Scientist: The target is the ribonuclease P protein component from Alphaproteobacteria: MKRLKQRADFLAAAAGHRAPAGGFVLQARDRHEDGPVRVGFTCSKKVGNSVERNRVRRRLREVVRLSPPEAMRRGFDYVLIGRTTALQMPFDRLVEDFGRALRRVHASRPDPKSQSVNAGGTPNTTPHRGAK

The starting minibinder is: MSAYSRYESAEEEEARYIERGLREARYLIKQYERLAGRSRAARRELRRRMERLFDEYFDVEDDD

Co-folded model of the target and the binder:
């Protein structure tokens, strides 16, 4: 796992999939290439002063470090945008929220690439519009 | 006035603020993808807008 450092990579992640959580917003971007997981940390300017912002980023770095690495996909960039509540949320809650957010960014938009083993075929199966 | 829309959640305002910043970021990344044909002045302006985005909305770790 590597750290994102370039503003352009943070911009690209901002256009990716998102999953809000109580202490952060998770972004996930498929780089469309093989490679290590990369993770970036930022926070909302509304969090507070630089000491508070640094604390949020530090807490979120620890969340990622302690989370199961298999929950993140190779070839993806992830960015955690820290929120004010991350200053005081119980650490275990942040870890749980991160796991849930990871599942959401990979499931809430079933990316054809995540299933690009090429089911190949939904030529006539128009998804049921409003199917109950 | 409906308290429903203004009962205020500092958390909801923050979420909306983050979403606004992300929408601007999406716009800027598309402009950056077209930089190859742009003048130096246009590139400079896009760089300044990117810096403002990160100054106003998102604090990345190089600010520590």
């Amino acid at each position: 796992m590597k750290r994102l450092k370039q503003r352009a990579d943070f911009l690209a992640a901002a256009a990716g999939h998102r999953a809000p959580a109580g202490g952060f917003v998770l972004q996930a971007r498929d780089r469309h290439e093989d490679g290590p997981v990369r993770v970036g940390f930022t926070c909302s300017k509304k969090v507070g002063n630089s000491v508070e912002r640094n604390r949020v980023r530090r807490r979120l770095r620890e969340v990622v470090r302690l989370s199961p690495p298999e929950a993140m996909r190779r070839g993806f960039d992830y960015v955690l945008i820290g929120r004010t509540t991350a200053l005081q949320m119980p650490f275990d809650r942040l870890v749980e929220d991160f796991g849930r957010a990871l599942r959401r960014v990979h499931a809430s938009r079933p990316d054809p690439k995540s299933q690009s083993v090429n089911a190949g075929g939904t030529p006539n199966t128009t998804p049921h519009r409003g199917a109950k | 006035m409906s308290a429903y829309s203004r009962y205020e959640s500092a958390e909801e305002e923050e979420a909306r603020y983050i979403e606004r910043g992300l929408r601007e970021a999406r716009y800027l990344i598309k402009q950056y993808e077209r930089l190859a044909g742009r003048s130096r002045a246009a590139r400079r302006e896009l760089r300044r807008r990117m810096e403002r985005l990160f100054d106003e909305y998102f604090d990345v770790e190089d600010d520590d």

Colleague: All structures and binding changes here are computed predictions, not experimental observations.

Scientist: The first step puts glycine in place of the binder's Leu22, which rests against the target's Arg18 and Ile81, and serine in place of Glu51, which grazes its Arg7. What happens?

Colleague: Predicted affinity is lower, so the start remains the reference. Gly22 only brushes the target's Ala14, while Ser51 still grazes Arg7. Glycine probably leaves a gap and weakens the helix.

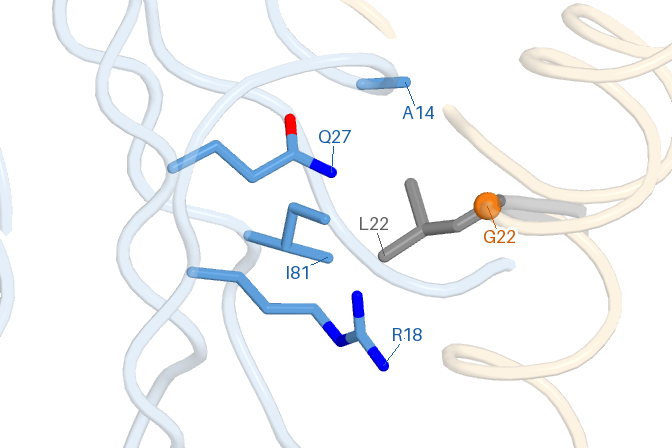
Glycine in place of Leu22 near target Ala14, Arg18 and Ile81, with the old side chain gray, the new orange and target residues blue. Each close-up shows one of several predicted models, with close polar atoms joined by dashes; the text goes by what most predictions agree on, which may be fewer bonds.

Scientist: What about leucine in place of Tyr32, which has no lasting contact, and methionine in place of Leu53, which skims the target's Leu11?

Colleague: Predicted affinity hardly moves, and neither is kept. Both new residues merely skim Leu11, and gains and losses elsewhere seem to cancel.

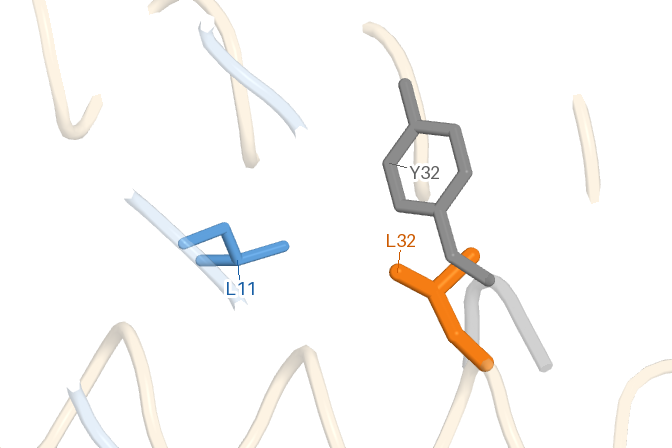
Leucine in place of Tyr32, with target Leu11.

Scientist: Next comes tyrosine in place of Ile29, which lies against the target's Leu11 and Ala12, and threonine in place of Val60, against its Phe10.

Colleague: Predicted affinity is higher, and this becomes the reference. Tyr29 extends across the target helix to Ala15. Threonine, shaped like valine, keeps Phe10 and adds a hydrogen bond to the target's Thr42. Either could account for the gain.

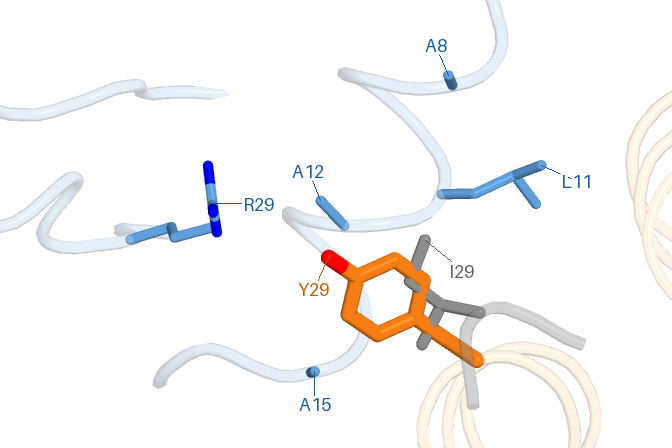
Tyrosine in place of Ile29, with target Leu11, Ala12 and Ala15.

Scientist: And tyrosine in place of Arg47, which has no stable partner, with methionine in place of Phe58, which contacts the target's Ile81?

Colleague: The pair has lower predicted affinity and is dropped. Tyr47 reaches the target's Ala8 and Met58 retains Ile81, so the contacts offer little explanation. Flexible methionine may fill the space less well than a ring.

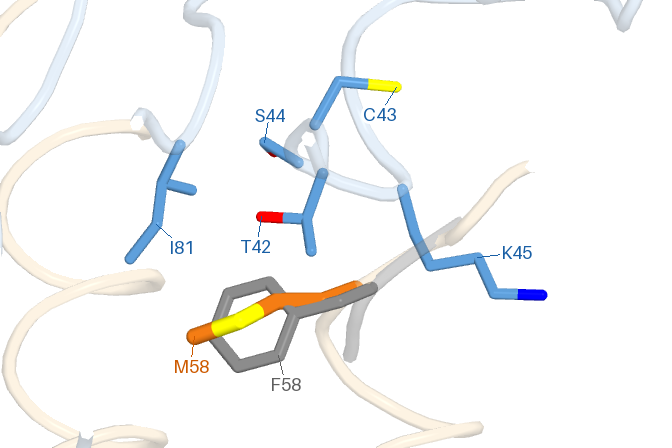
Methionine in place of Phe58, with target Cys43, Ser44 and Ile81.

Scientist: Take isoleucine in place of Glu11 and leucine in place of Glu14. Glu11 touches the target's Thr85; Glu14 lies against its Lys46 and Arg83 and hydrogen-bonds to Thr84's backbone and side chain.

Colleague: Predicted affinity is far lower, with no reliable bound arrangement, so the reference stays. Hydrocarbon side chains cannot make those hydrogen bonds and probably suit this positive patch poorly.

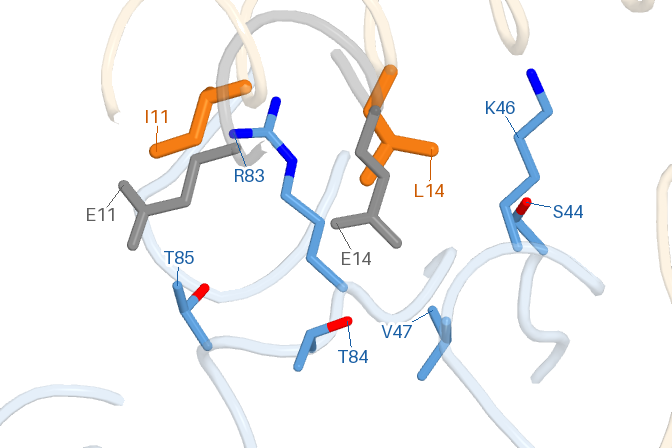
Isoleucine in place of Glu11 and leucine in place of Glu14, with target Lys46, Arg83, Thr84 and Thr85.

Scientist: How about aspartate in place of Glu14, and tryptophan in place of Asp55, which forms a salt bridge with the target's Arg7 and a backbone hydrogen bond to its Lys45?

Colleague: Predicted affinity is about level; the reference stands. Asp14 keeps its charge and the bond to Thr84's backbone, which may suffice. Trp55 loses the salt bridge but keeps the backbone bond.

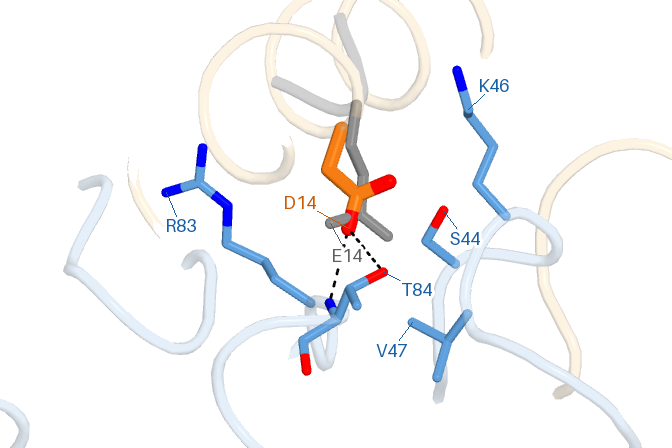
Aspartate in place of Glu14, with target Lys46, Arg83 and Thr84.

Scientist: Now lysine in place of Ile18, nestled among the target's Ser44, Ile81 and Arg83, and methionine in place of Phe54, which covers its Arg7, Phe10 and Leu11.

Colleague: That gives much lower predicted affinity and no trustworthy complex, so both are discarded. Lysine plausibly pushes a positive charge into a snug site beside Arg83, though losing the ring could contribute.

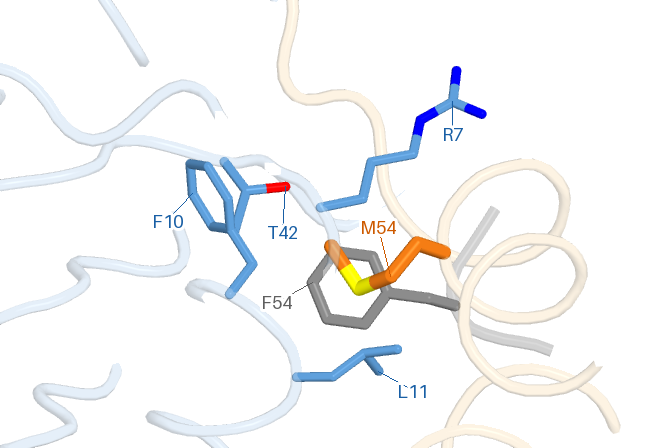
Methionine in place of Phe54, with target Arg7, Phe10 and Leu11.

Scientist: What of histidine in place of Arg26, against the target's Ala14 and Ala15, and leucine in place of Glu61, which salt-bridges to its Arg3 and Arg61?

Colleague: Predicted affinity is lower, and neither stays. His26 preserves the alanine contacts, but Leu61 loses its salt bridges and a backbone bond to the target's Phe41, the likelier cost.

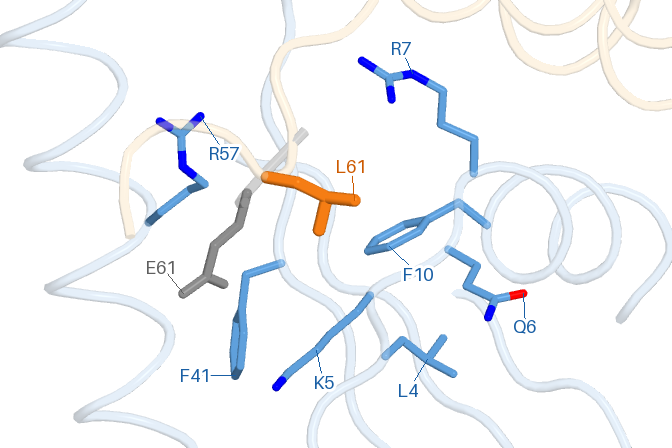
Leucine in place of Glu61, with target Arg7, Phe41 and Arg57.

Scientist: Suppose histidine goes in place of the unpartnered Arg47, and proline in place of Asp55, the partner of the target's Arg7 and Lys45?

Colleague: The reference holds, since predicted affinity is lower. His47 scarcely reaches the target's Ala8. Pro55 keeps the backbone bond and loses the salt bridge, but so did tryptophan, so proline may instead be straining the helix.

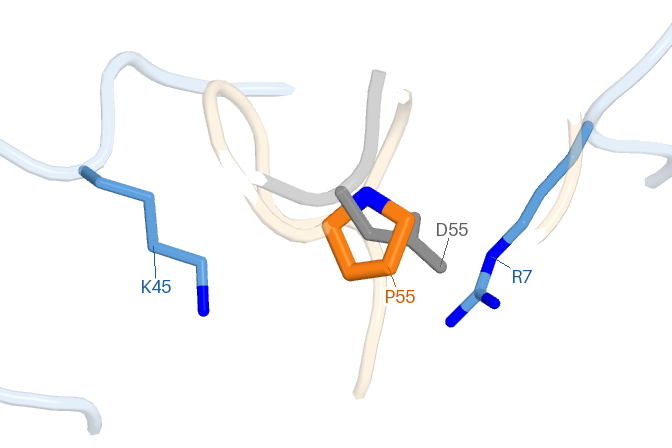
Proline in place of Asp55, with target Arg7 and Lys45.

Scientist: Then aspartate in place of Glu13, which pairs with the target's Lys46, and asparagine in place of Glu14, bonded to its Thr84?

Colleague: Lower predicted affinity rules these out. The shorter Asp13 loses Lys46, and neutral Asn14 trades Thr84 for the target's Ser44. This patch seems to favor acids that can reach it.

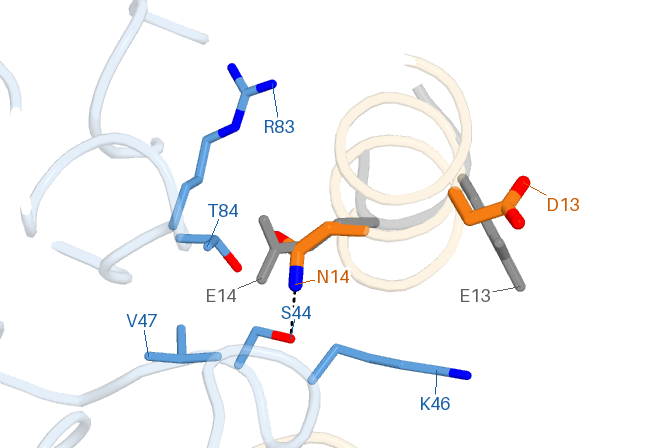
Aspartate in place of Glu13 and asparagine in place of Glu14, with target Ser44, Lys46 and Thr84.

Scientist: Consider serine in place of Tyr17, serine in place of Glu51 and leucine in place of Asp62. Tyr17 touches the target's Lys46, Glu51 grazes its Arg7, and Asp62 has no regular contact.

Colleague: With higher predicted affinity, this is the new reference. Ser17 still meets Lys46, Ser51 makes no lasting contact, and Leu62 settles against the target's Gln6, Arg7 and Phe10. That added nonpolar packing is the likeliest cause, though it isn't isolated.

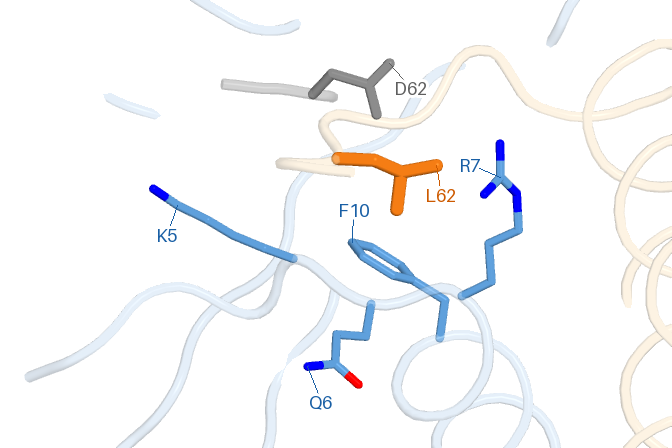
Leucine in place of Asp62, with target Gln6, Arg7 and Phe10.

Scientist: What follows from glutamine in place of Phe54, on the target's Arg7, Phe10 and Leu11, and arginine in place of Glu56, which brushes its Lys45?

Colleague: Predicted affinity is essentially unchanged, so neither is adopted. Gln54 hydrogen-bonds to Arg7, perhaps offsetting the lost packing, and Arg56 stays peripheral. The ring looks replaceable, which points toward Lys18 as the earlier problem.

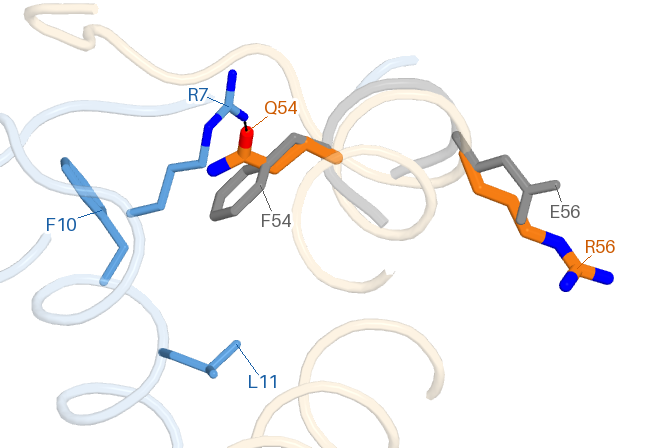
Glutamine in place of Phe54 and arginine in place of Glu56, with target Arg7, Phe10 and Leu11.

Scientist: And leucine in place of Ala25, which touches the target's Leu11, with phenylalanine in place of the unpartnered Arg47?

Colleague: Predicted affinity comes out higher, and both enter the reference. Leu25 meets the target's Ala14, Phe47 covers its Arg7, Ala8 and Leu11, and the binder's Arg26 gains hydrogen bonds to the target backbone at Ala15 and Gly16. Fuller coverage of this helix probably helps. Tyrosine and histidine at 47 reached only Ala8, but came with different companion mutations.

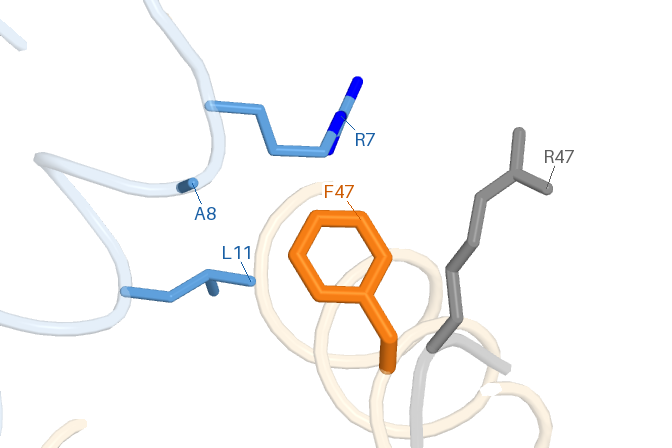
Phenylalanine in place of Arg47, with target Arg7, Ala8 and Leu11 and the old binder overlaid on the new pose.

Scientist: Now isoleucine in place of Glu19, salt-bridged to the target's Arg18, and proline in place of Asp59, which pairs with its Cys43 backbone and salt-bridges to its Arg53 and Arg57.

Colleague: Predicted affinity is lower; the reference is retained. Both new residues touch the target, but those salt bridges vanish. Proline also lacks the backbone NH for strand pairing, probably adding to the loss.

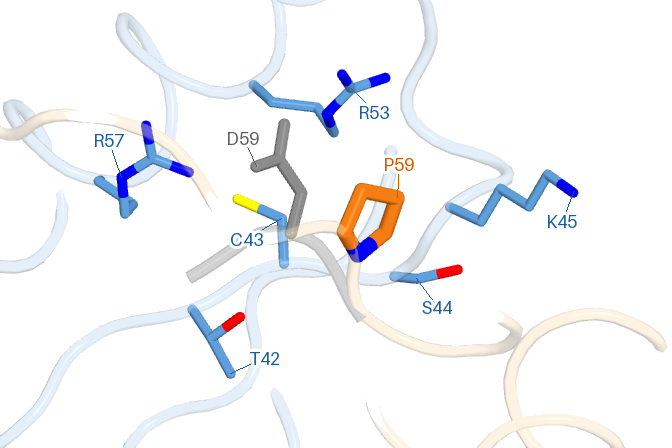
Proline in place of Asp59, with target Cys43, Arg53 and Arg57.

Scientist: What about alanine in place of Ser39 and isoleucine in place of Ala42, neither in regular contact with the target?

Colleague: Predicted affinity is drastically lower, with no dependable binding mode, and both are dropped. Contacts don't explain it. The mutations may disturb the binder's own fold, where a loop leads into its third helix.

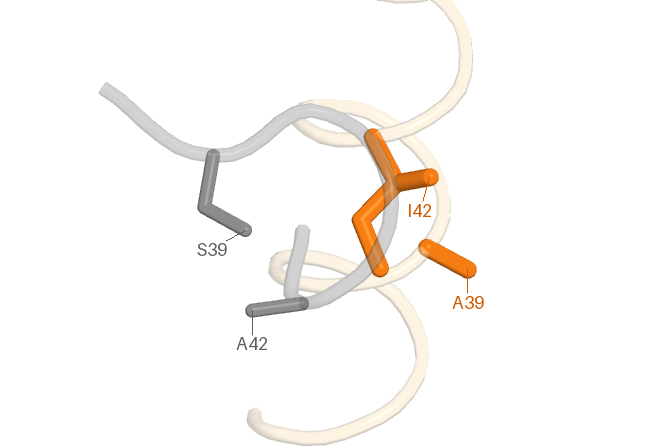
Alanine in place of Ser39 and isoleucine in place of Ala42, overlaid on the reference's pose.

Scientist: And asparagine in place of Lys30, which has no partner, with lysine in place of Glu56, beside the target's Lys45?

Colleague: Predicted affinity stays similar, leaving the reference intact. Asn30 just grazes the target's Ala15, and Lys56 its Lys45, probably too lightly to matter.

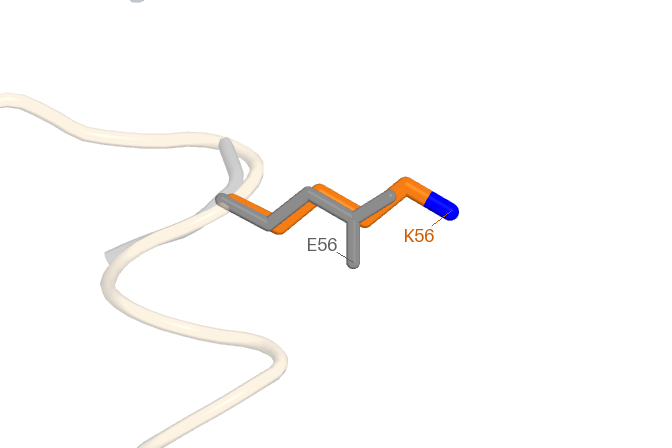
Lysine in place of Glu56, with no target residue close enough to show.

Scientist: How about proline in place of Ser2 and of Arg6, both without target contacts, again with lysine in place of Glu56?

Colleague: There is no clear shift in predicted affinity, and none is kept. The prolines stay clear of the target and Lys56 remains marginal, which likely explains it.

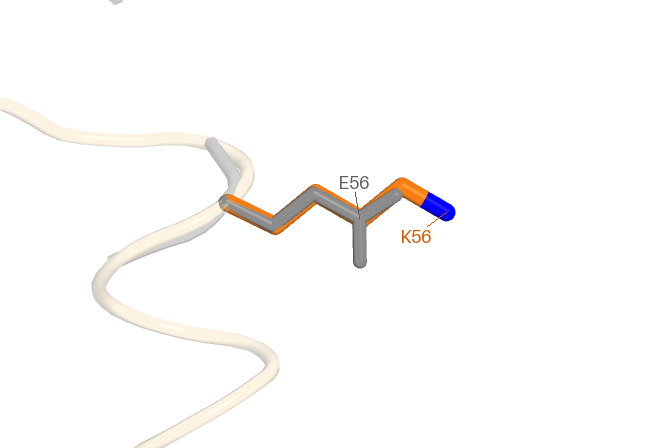
Lysine in place of Glu56, shown without target residues because none is near enough.

Scientist: Which design is best overall?

Colleague: The one carrying Ser17, Leu25, Tyr29, Phe47, Ser51, Thr60 and Leu62. Its interface is confidently modelled, and its predicted affinity is far higher than the start's.

Its sequence is: MSAYSRYESAEEEEARSIERGLRELRYLYKQYERLAGRSRAARRELFRRMSRLFDEYFDTELDD

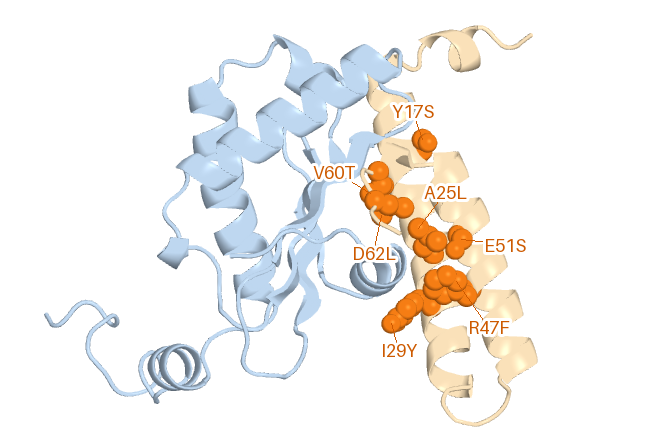
The final complex, with the target pale blue, the binder pale orange and side chains that differ from the start as orange spheres.

Scientist: So what does this target want?

Colleague: The predictions favor nonpolar cover for the target helix from Arg7 to Ala15, with aromatic residues at binder positions 29 and 47 and leucines at 25 and 62. They favor the binder's Ile18, Leu22 and Phe58 around the target's Ile81, and threonine at 60 bonding to its Thr42. Acids at binder positions 13, 14, 59 and 61 suit the surrounding lysine and arginines, with 59 also pairing backbone to backbone. They disfavor removing those charges, lysine at 18, glycine at 22, proline at 55 or 59, and changing 39 and 42 together. Since mutations always came in groups, each preference is an inference.